The target is antibiotic biosynthesis monooxygenase from Microbacterium sp. JB110.

Target sequence: MLAITTRRPSSLAGCATRRDAAMADHGTAGVLTAVVTMTVKPDREEDYLAFVTGVMETVHREEPDVLLYVMHRHPQLPHTFVWVERYASRAALEAHSGSVHMAAAFQELPQFLTAPPEILELEQSLPA

Starting nanobody, numbered sequentially: QVQLVETGGGLVQTGGSLRLSCKASGRTSSIKVVGWFRQAPGKERDFVAKIYILFDWLTYADSVKGRFTISRDNASNMVYLLMNNLKPEDTAVYYCAATKRQRSDLDEPEDYDYWGQGTQVTVSS

Predicted starting complex, target first:
């Protein structure tokens, strides 16, 4: 699974301003969300699902600062899957993207896909 | 703050080869896609090739498939365009471009945030 970083100074400016929350609930003030859409070759869907199940299990086991890492089937588009990913901080996102297990996954993912993944990185604009 | 610098342009005869290089510097960790565009005299900038950095996913314009190869060297922050079997119609200024976005439809100049100065490629008969 791939996550994007953005150089926009953030969300970052909006989320970090409140004394109340930012300090007491640091996890929410620094959290990044990525929505990743993957379109899978129809004849490789079963292999894709098996492969990404292993990736998801590894992320859940080894990356405690990845707060959410869940795949959904698109309700209308065939062979289309949407990942919702949340990272405790930009450092967590960068550690995820640079990990050995994700480097291996990035090498293998293209064989299953009809197009490069679409990635939308979201900045939190209101406290959770 | 990403700067891109192209090198490797020049004059070459029909059927020849050139390798263009694009050196990225600055805050390059945010870059997701690097592309090459070209602009022939009197024409708009046209897409040539792109590489999605994390996956090494490669895409080419139909007019260059089989003749051009895009590649990268992560250690040196270099992206290359190897151009083989060059034709007079490949004559253009070639631009390196980069974006922080990752989408499948990054084929227009407007999709790219950073641009190099361009390097001239001239293919003689």
């Amino acid at each position: 699974m791939l996550a994007i970083t953005t150089r926009r100074p953030s969300s970052l400016a909006g989320c970090a301003t409140r004394r109340d929350a930012a300090m007491a609930d640091h996890g929410t003030a620094g959290v990044l969300t990525a929505v990743v859409t993957m379109t899978v070759k129809p004849d490789r869907e079963e292999d894709y699902l098996a492969f990404v199940t292993g990736v998801m299990e590894t992320v859940h086991r080894e990356e405690p600062d990845v707060l959410l890492y869940v795949m959904h089937r698109h309700p209308q588009l065939p062979h289309t899957f949407v990942w919702v990913e949340r990272y405790a901080s930009r450092a967590a996102l960068e550690a995820h993207s640079g990990s050995v297990h994700m480097a291996a996954a990035f090498q293998e993912l293209p064989q299953f896909l009809t197009a490069p993944p679409e990635i939308l990185e979201l900045e939190q604009s209101l406290p959770a | 703050q990403v700067q891109l610098v192209e090198t490797g342009g020049g004059l070459v005869q029909t059927g020849g080869s050139l390798r263009l290089s694009c050196k990225a510097s600055g805050r390059t960790s945010s870059i997701k896609v690097v592309g090459w565009f070209r602009q022939a005299p009197g024409k708009e900038r046209d897409f040539v090739a792109k590489i999605y950095i994390l996956f090494d996913w490669l895409t080419y314009a139909d007019s260059v498939k089989g003749r051009f190869t895009i590649s990268r060297d992560n250690a040196s922050n270099m992206v290359y365009l190897l151009m083989n079997n060059l034709k007079p119609e490949d004559t253009a200024v070639y631009y390196c471009a980069a974006t922080k976005r990752q989408r499948s439809d990054l084929d227009e100049p407007e999709d790219y945030d950073y641009w190099g100065q361009g390097t001239q490629v001239t293919v003689s008969s």

However plausible they seem, all structures and binding effects here are computed, not measured.

## Trial 1: Position 104

Q: What does p.Ser104Asn do in the nanobody's CDR3 loop?

A: Predicted binding stays about the same. Asn keeps Ser's side-chain hydrogen bond to target Glu118 and its contact with Pro116. The pose shifts, and packing against Glu118 replaces a backbone hydrogen bond, apparently an even trade. The starting design remains the baseline.

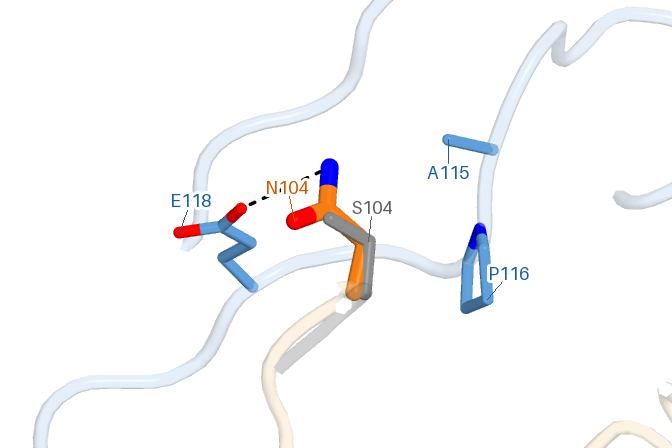
p.Ser104Asn near target Pro116 and Glu118, with the old side chain gray, the new one orange and target residues blue. These views use one predicted model apiece and draw its polar contacts as dashes; the text follows the consensus of the predictions, so the two can differ.

## Trial 2: Position 54

Q: How does p.Leu54Trp fare in CDR2?

A: It is predicted to impair binding and is dropped. Trp still touches target Phe106 but exchanges Leu2 for Ser97. The bulky ring may push the nanobody aside: binder Ser104 leaves target Pro116, while binder Lys32 reaches target Ile119.

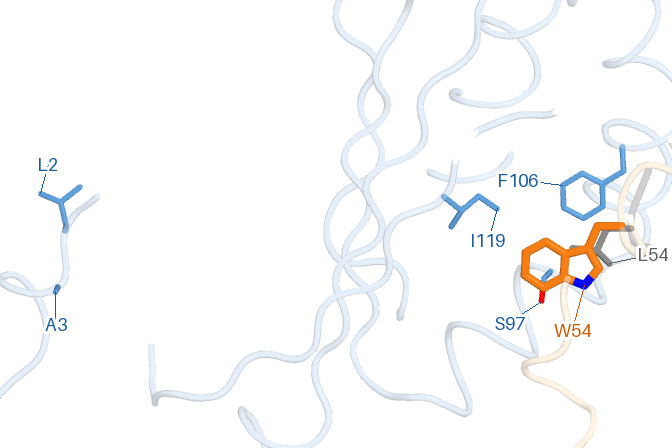
p.Leu54Trp near target Leu2, Ser97 and Phe106.

## Trial 3: Position 30

Q: What follows from p.Ser30Gly in CDR1?

A: The model finds little change in binding. Ser only grazes target Thr5, and Gly makes no lasting contact, so little seems at stake despite a shifted pose. The baseline stands.

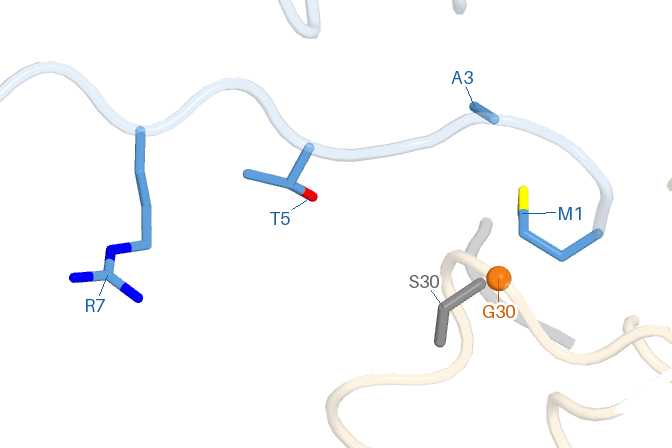
p.Ser30Gly near target Thr5 and Arg7.

## Trial 4: Positions 30, 57 and 114

Q: What about p.Ser30Lys, p.Trp57Pro and p.Tyr114Arg together?

A: This variant is far less likely to bind, by the model, and is discarded. No reliable pose emerges. In the baseline, binder Ser30 and Tyr114 contribute little contact, whereas Trp57 covers target Pro110 and the Leu113–Pro116 loop. Losing that broad ring is the likeliest cause, though it is not tested alone.

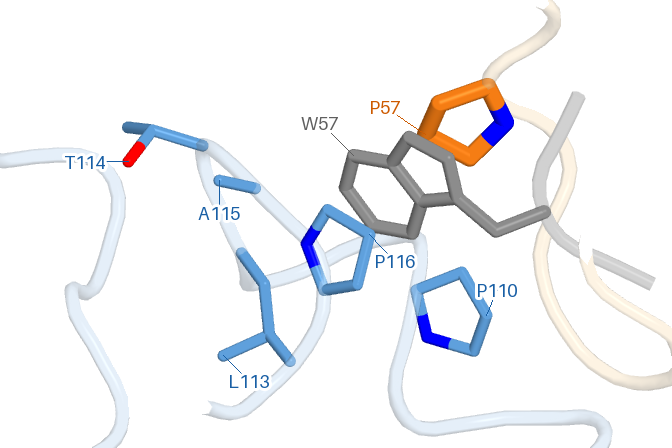
p.Trp57Pro near target Pro110 and Leu113–Pro116.

## Trial 5: Positions 30, 100, 102 and 103

Q: How do p.Ser30Gly, p.Lys100Glu, p.Gln102Phe and p.Arg103Asn combine?

A: They are predicted to weaken binding sharply, leaving the pose uncertain and the baseline unchanged. Binder Gln102 normally hydrogen-bonds to the backbone of target Pro117 and pairs backbone to backbone with Ile119. Phe cannot supply the side-chain bond. The other replaced residues merely brush the target, but their swaps may contribute.

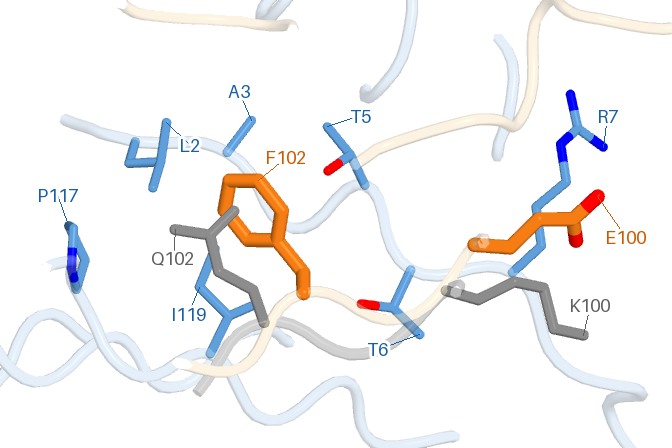
p.Gln102Phe and p.Lys100Glu near target Thr6, Pro117 and Ile119.

## Trial 6: Positions 30, 54, 55 and 103

Q: What comes of p.Ser30Glu, p.Leu54Met, p.Phe55Arg and p.Arg103Gly?

A: The set is predicted to diminish binding greatly and is dropped. The model cannot place it reliably. In the baseline, binder Leu54 and Phe55 rest on target Leu2 and Phe106, with Phe55 also meeting Pro117. Charged Arg probably suits this oily patch poorly, although no swap is isolated.

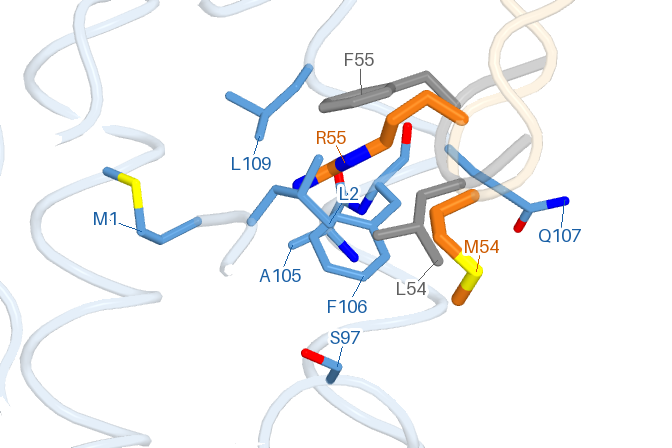
p.Phe55Arg and p.Leu54Met, overlaid on the baseline pose, near target Leu2 and Phe106.

## Trial 7: Position 55

Q: What does p.Phe55Leu do?

A: It is predicted to improve binding and becomes the baseline. As the pose shifts, Leu keeps target Phe106 and Pro117 and trades Leu2 for Pro110. A smaller, nonaromatic hydrophobic side chain seems to nestle better between the helix and the loop.

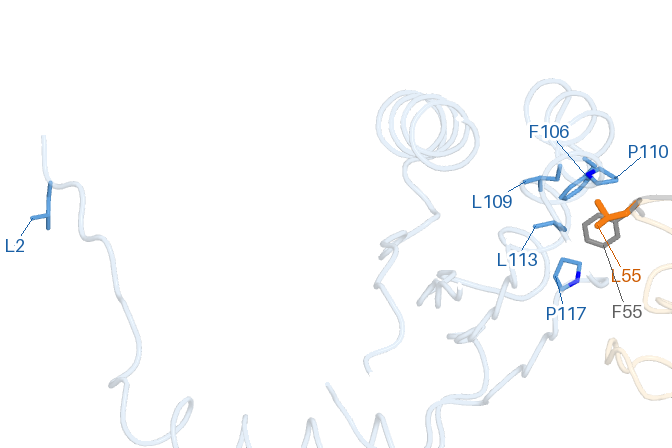
p.Phe55Leu near target Leu2, Phe106, Pro110 and Pro117.

## Trial 8: Positions 29, 56 and 104

Q: How do p.Ser29Lys, p.Asp56Asn and p.Ser104Arg fare?

A: They are predicted to boost binding, and all enter the baseline. Binder Arg104 retains Ser's backbone hydrogen bond to target Glu118 and adds a salt bridge to it. It also hydrogen-bonds to target Thr39 and the Pro116 backbone, and lies against Ala115. Binder Leu55 gains target Leu109.

Binder position 29 still only grazes target Glu94, and position 56 stays out of steady contact. Arg's reach and charge therefore offer the best explanation, without proving it.

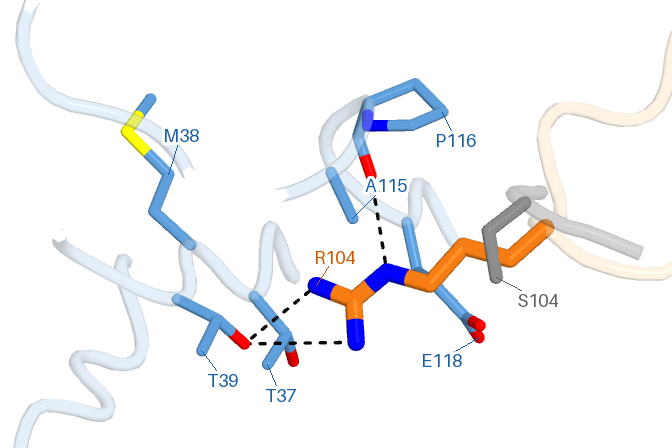
p.Ser104Arg near target Thr39, Ala115, Pro116 and Glu118.

## Trial 9: Positions 32, 55, 103 and 104

Q: What happens with p.Lys32Ala, p.Leu55Tyr, p.Arg103Lys and p.Arg104Ser?

A: The variant is less likely to bind, by the model, so the baseline holds. Ala32 gives up the salt bridge that binder Lys32 by now makes with target Glu121. Binder Tyr55 loses target Pro110, and Ser104 keeps only hydrogen bonds to target Glu118. The marginal contact at position 103 is unchanged. Any of these losses could matter.

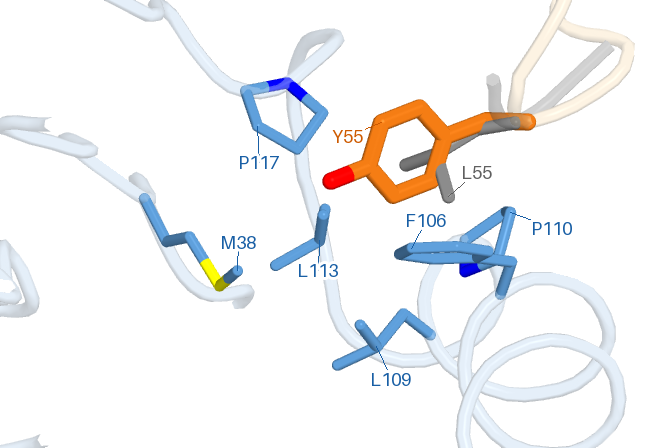
p.Leu55Tyr near target Phe106, Leu109, Pro110 and Pro117.

## Trial 10: Positions 32, 55, 58 and 99

Q: What is the effect of p.Lys32Tyr, p.Leu55Val, p.Leu58Pro and p.Thr99Ser?

A: Together they are predicted to strengthen binding and form the new baseline. Binder Tyr32 replaces the salt bridge to target Glu121 with a hydrogen bond and packs against both Glu121 and Ile119. Binder Val55 holds target Phe106 and Pro117 but releases Leu109 and Pro110. Positions 58 and 99 have no steady target contact before or after. The contacts do not reveal which swap is responsible.

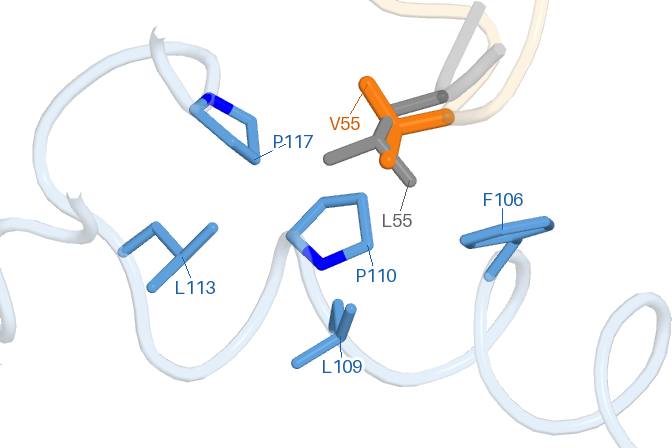
p.Leu55Val near target Phe106, Leu109, Pro110 and Pro117.

## Trial 11: Positions 29, 32, 54 and 104

Q: Where do p.Lys29Arg, p.Tyr32Trp, p.Leu54Val and p.Arg104Tyr lead?

A: They are predicted to impair binding severely and are discarded. No dependable pose is found. Each alters a baseline contact: binder Lys29 with target Glu94, Tyr32 with Ile119 and Glu121, Leu54 with Phe106, and Arg104 with Glu118 and its surroundings. Removing that last residue's charge is one plausible cause.

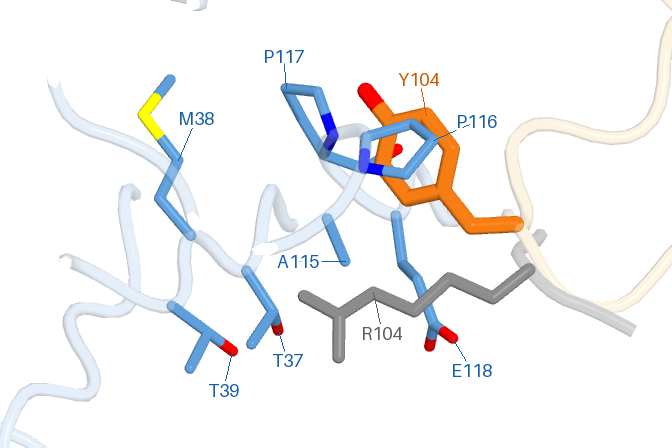
p.Arg104Tyr, overlaid on the baseline pose, near target Thr39, Pro116 and Glu118.

## Trial 12: Position 32

Q: What does p.Tyr32Leu change?

A: Predicted binding hardly moves, and the baseline keeps Tyr. Leu loses steady contact with target Ile119 and Glu121, including the hydrogen bond. Those contacts thus appear dispensable, which cautions against crediting Tyr32 for the gain in trial 10.

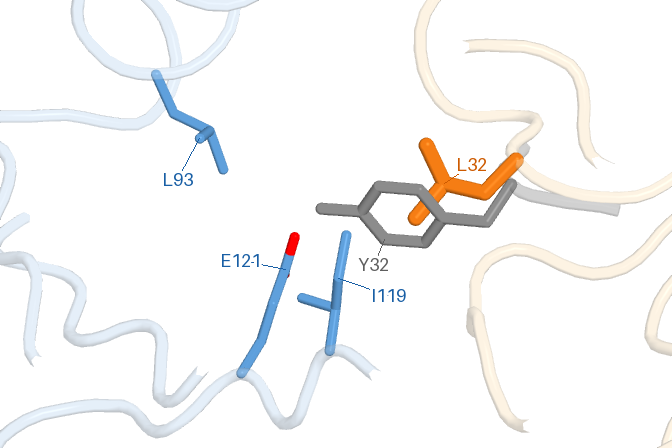
p.Tyr32Leu near target Ile119 and Glu121.

## Trial 13: Position 104

Q: How does p.Arg104Tyr fare alone?

A: It is predicted to weaken binding greatly, so Arg stays. Tyr rests against target Ala115, Pro116 and Glu118, but the salt bridge and the hydrogen bonds to Thr39, Pro116 and Glu118 vanish. Binder Val55 also loses target Phe106. Packing apparently cannot replace polar bonding here, and this swap could be enough to explain trial 11.

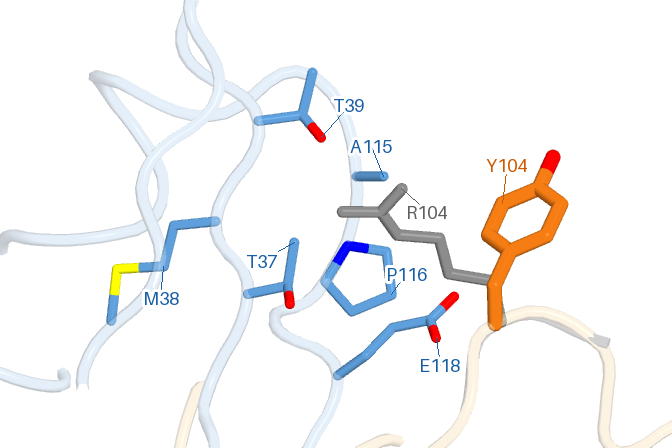
p.Arg104Tyr near target Thr39, Ala115, Pro116 and Glu118.

## Trial 14: Positions 52, 57 and 102

Q: What results from p.Tyr52Phe, p.Trp57Leu and p.Gln102Ala?

A: The variant is much less likely to bind, by the model, and is dropped. Its pose is unresolved. Phe might preserve binder Tyr52's contact with target Pro116, but Leu offers less surface than Trp57 for the target loop, and Ala lacks the amide with which Gln102 bonds to target Pro117. Their separate costs are unknown.

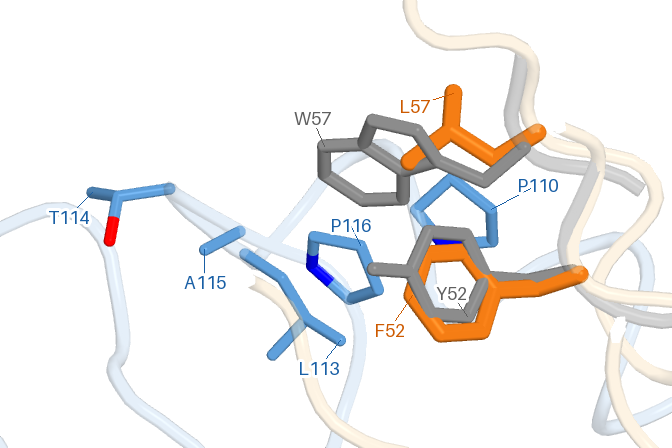
p.Trp57Leu and p.Tyr52Phe, overlaid on the baseline pose, near target Pro110 and Leu113–Pro116.

## Trial 15: Positions 57, 102, 103 and 104

Q: What about p.Trp57Tyr, p.Gln102Phe, p.Arg103Tyr and p.Arg104Asn?

A: These swaps are predicted to diminish binding steeply, and none is kept. The model settles on no convincing pose. They shrink the ring covering the target loop and remove the side chains bonding to target Pro117 and Glu118. Asn104 matches Ser in trial 1, but probably cannot match Arg.

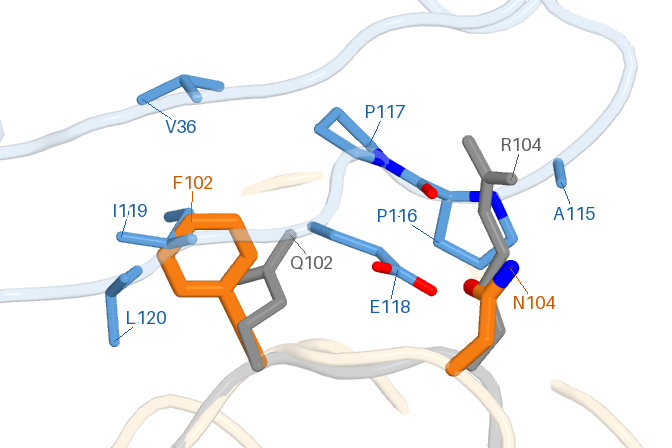
p.Arg104Asn and p.Gln102Phe, overlaid on the baseline pose, near target Pro116–Ile119.

## Trial 16: Positions 32, 103 and 104

Q: How do p.Tyr32Asn, p.Arg103Asn and p.Arg104Ser work out?

A: They are predicted to impair binding heavily, with no trustworthy pose, and the baseline stands. Binder Tyr32's contacts seem expendable and Arg103 only skims target Glu118, pointing to the lost Arg104 salt bridge. Yet earlier designs hold a pose with Ser104, so the combination probably matters.

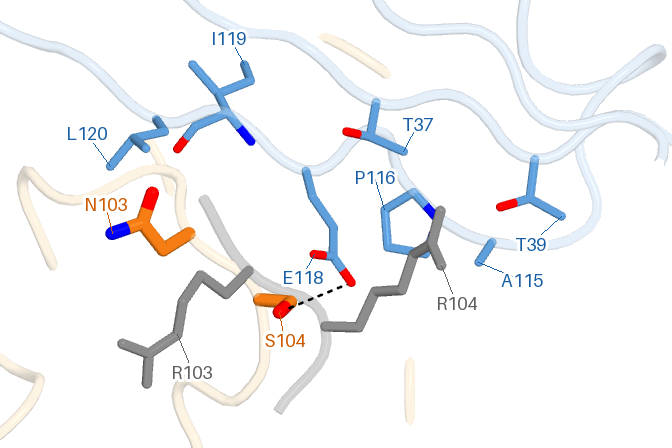
p.Arg104Ser and p.Arg103Asn near target Thr39, Pro116 and Glu118.

## What the target wants

The best design comes from trial 10. It has a confidently modelled interface and is predicted to bind far better than the start. It carries p.Ser29Lys, p.Lys32Tyr, p.Phe55Val, p.Asp56Asn, p.Leu58Pro, p.Thr99Ser and p.Ser104Arg.

Final sequence: QVQLVETGGGLVQTGGSLRLSCKASGRTKSIYVVGWFRQAPGKERDFVAKIYILVNWPTYADSVKGRFTISRDNASNMVYLLMNNLKPEDTAVYYCAASKRQRRDLDEPEDYDYWGQGTQVTVSS

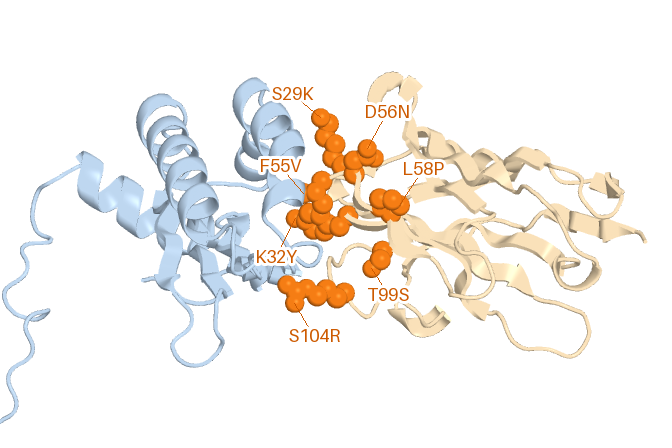
The final complex, with the target pale blue, the binder pale orange and side chains that differ from the start as orange spheres.

In CDR3, the predictions favor long, positive Arg104, reaching target Glu118, Thr39 and the Pro116 backbone. They also favor polar Gln102 alongside target Pro117 and Ile119.

In CDR2, they favor modest hydrophobic side chains against target Phe106: Leu at 54, and Leu or Val at 55. Aromatic Tyr52 meets target Pro116, while broad Trp57 covers Pro110 and Leu113–Pro116. Support for Tyr52, Trp57 and Gln102 rests on contacts and combined swaps only.

In CDR1, binder Lys29 and Tyr32 touch target Glu94 and Glu121, respectively, but Leu serves about equally at 32.

The predictions argue most directly against Trp at binder position 54 and Tyr at 104. More tentatively, they discourage charge at 55, a smaller side chain at 57 and loss of the amide at 102.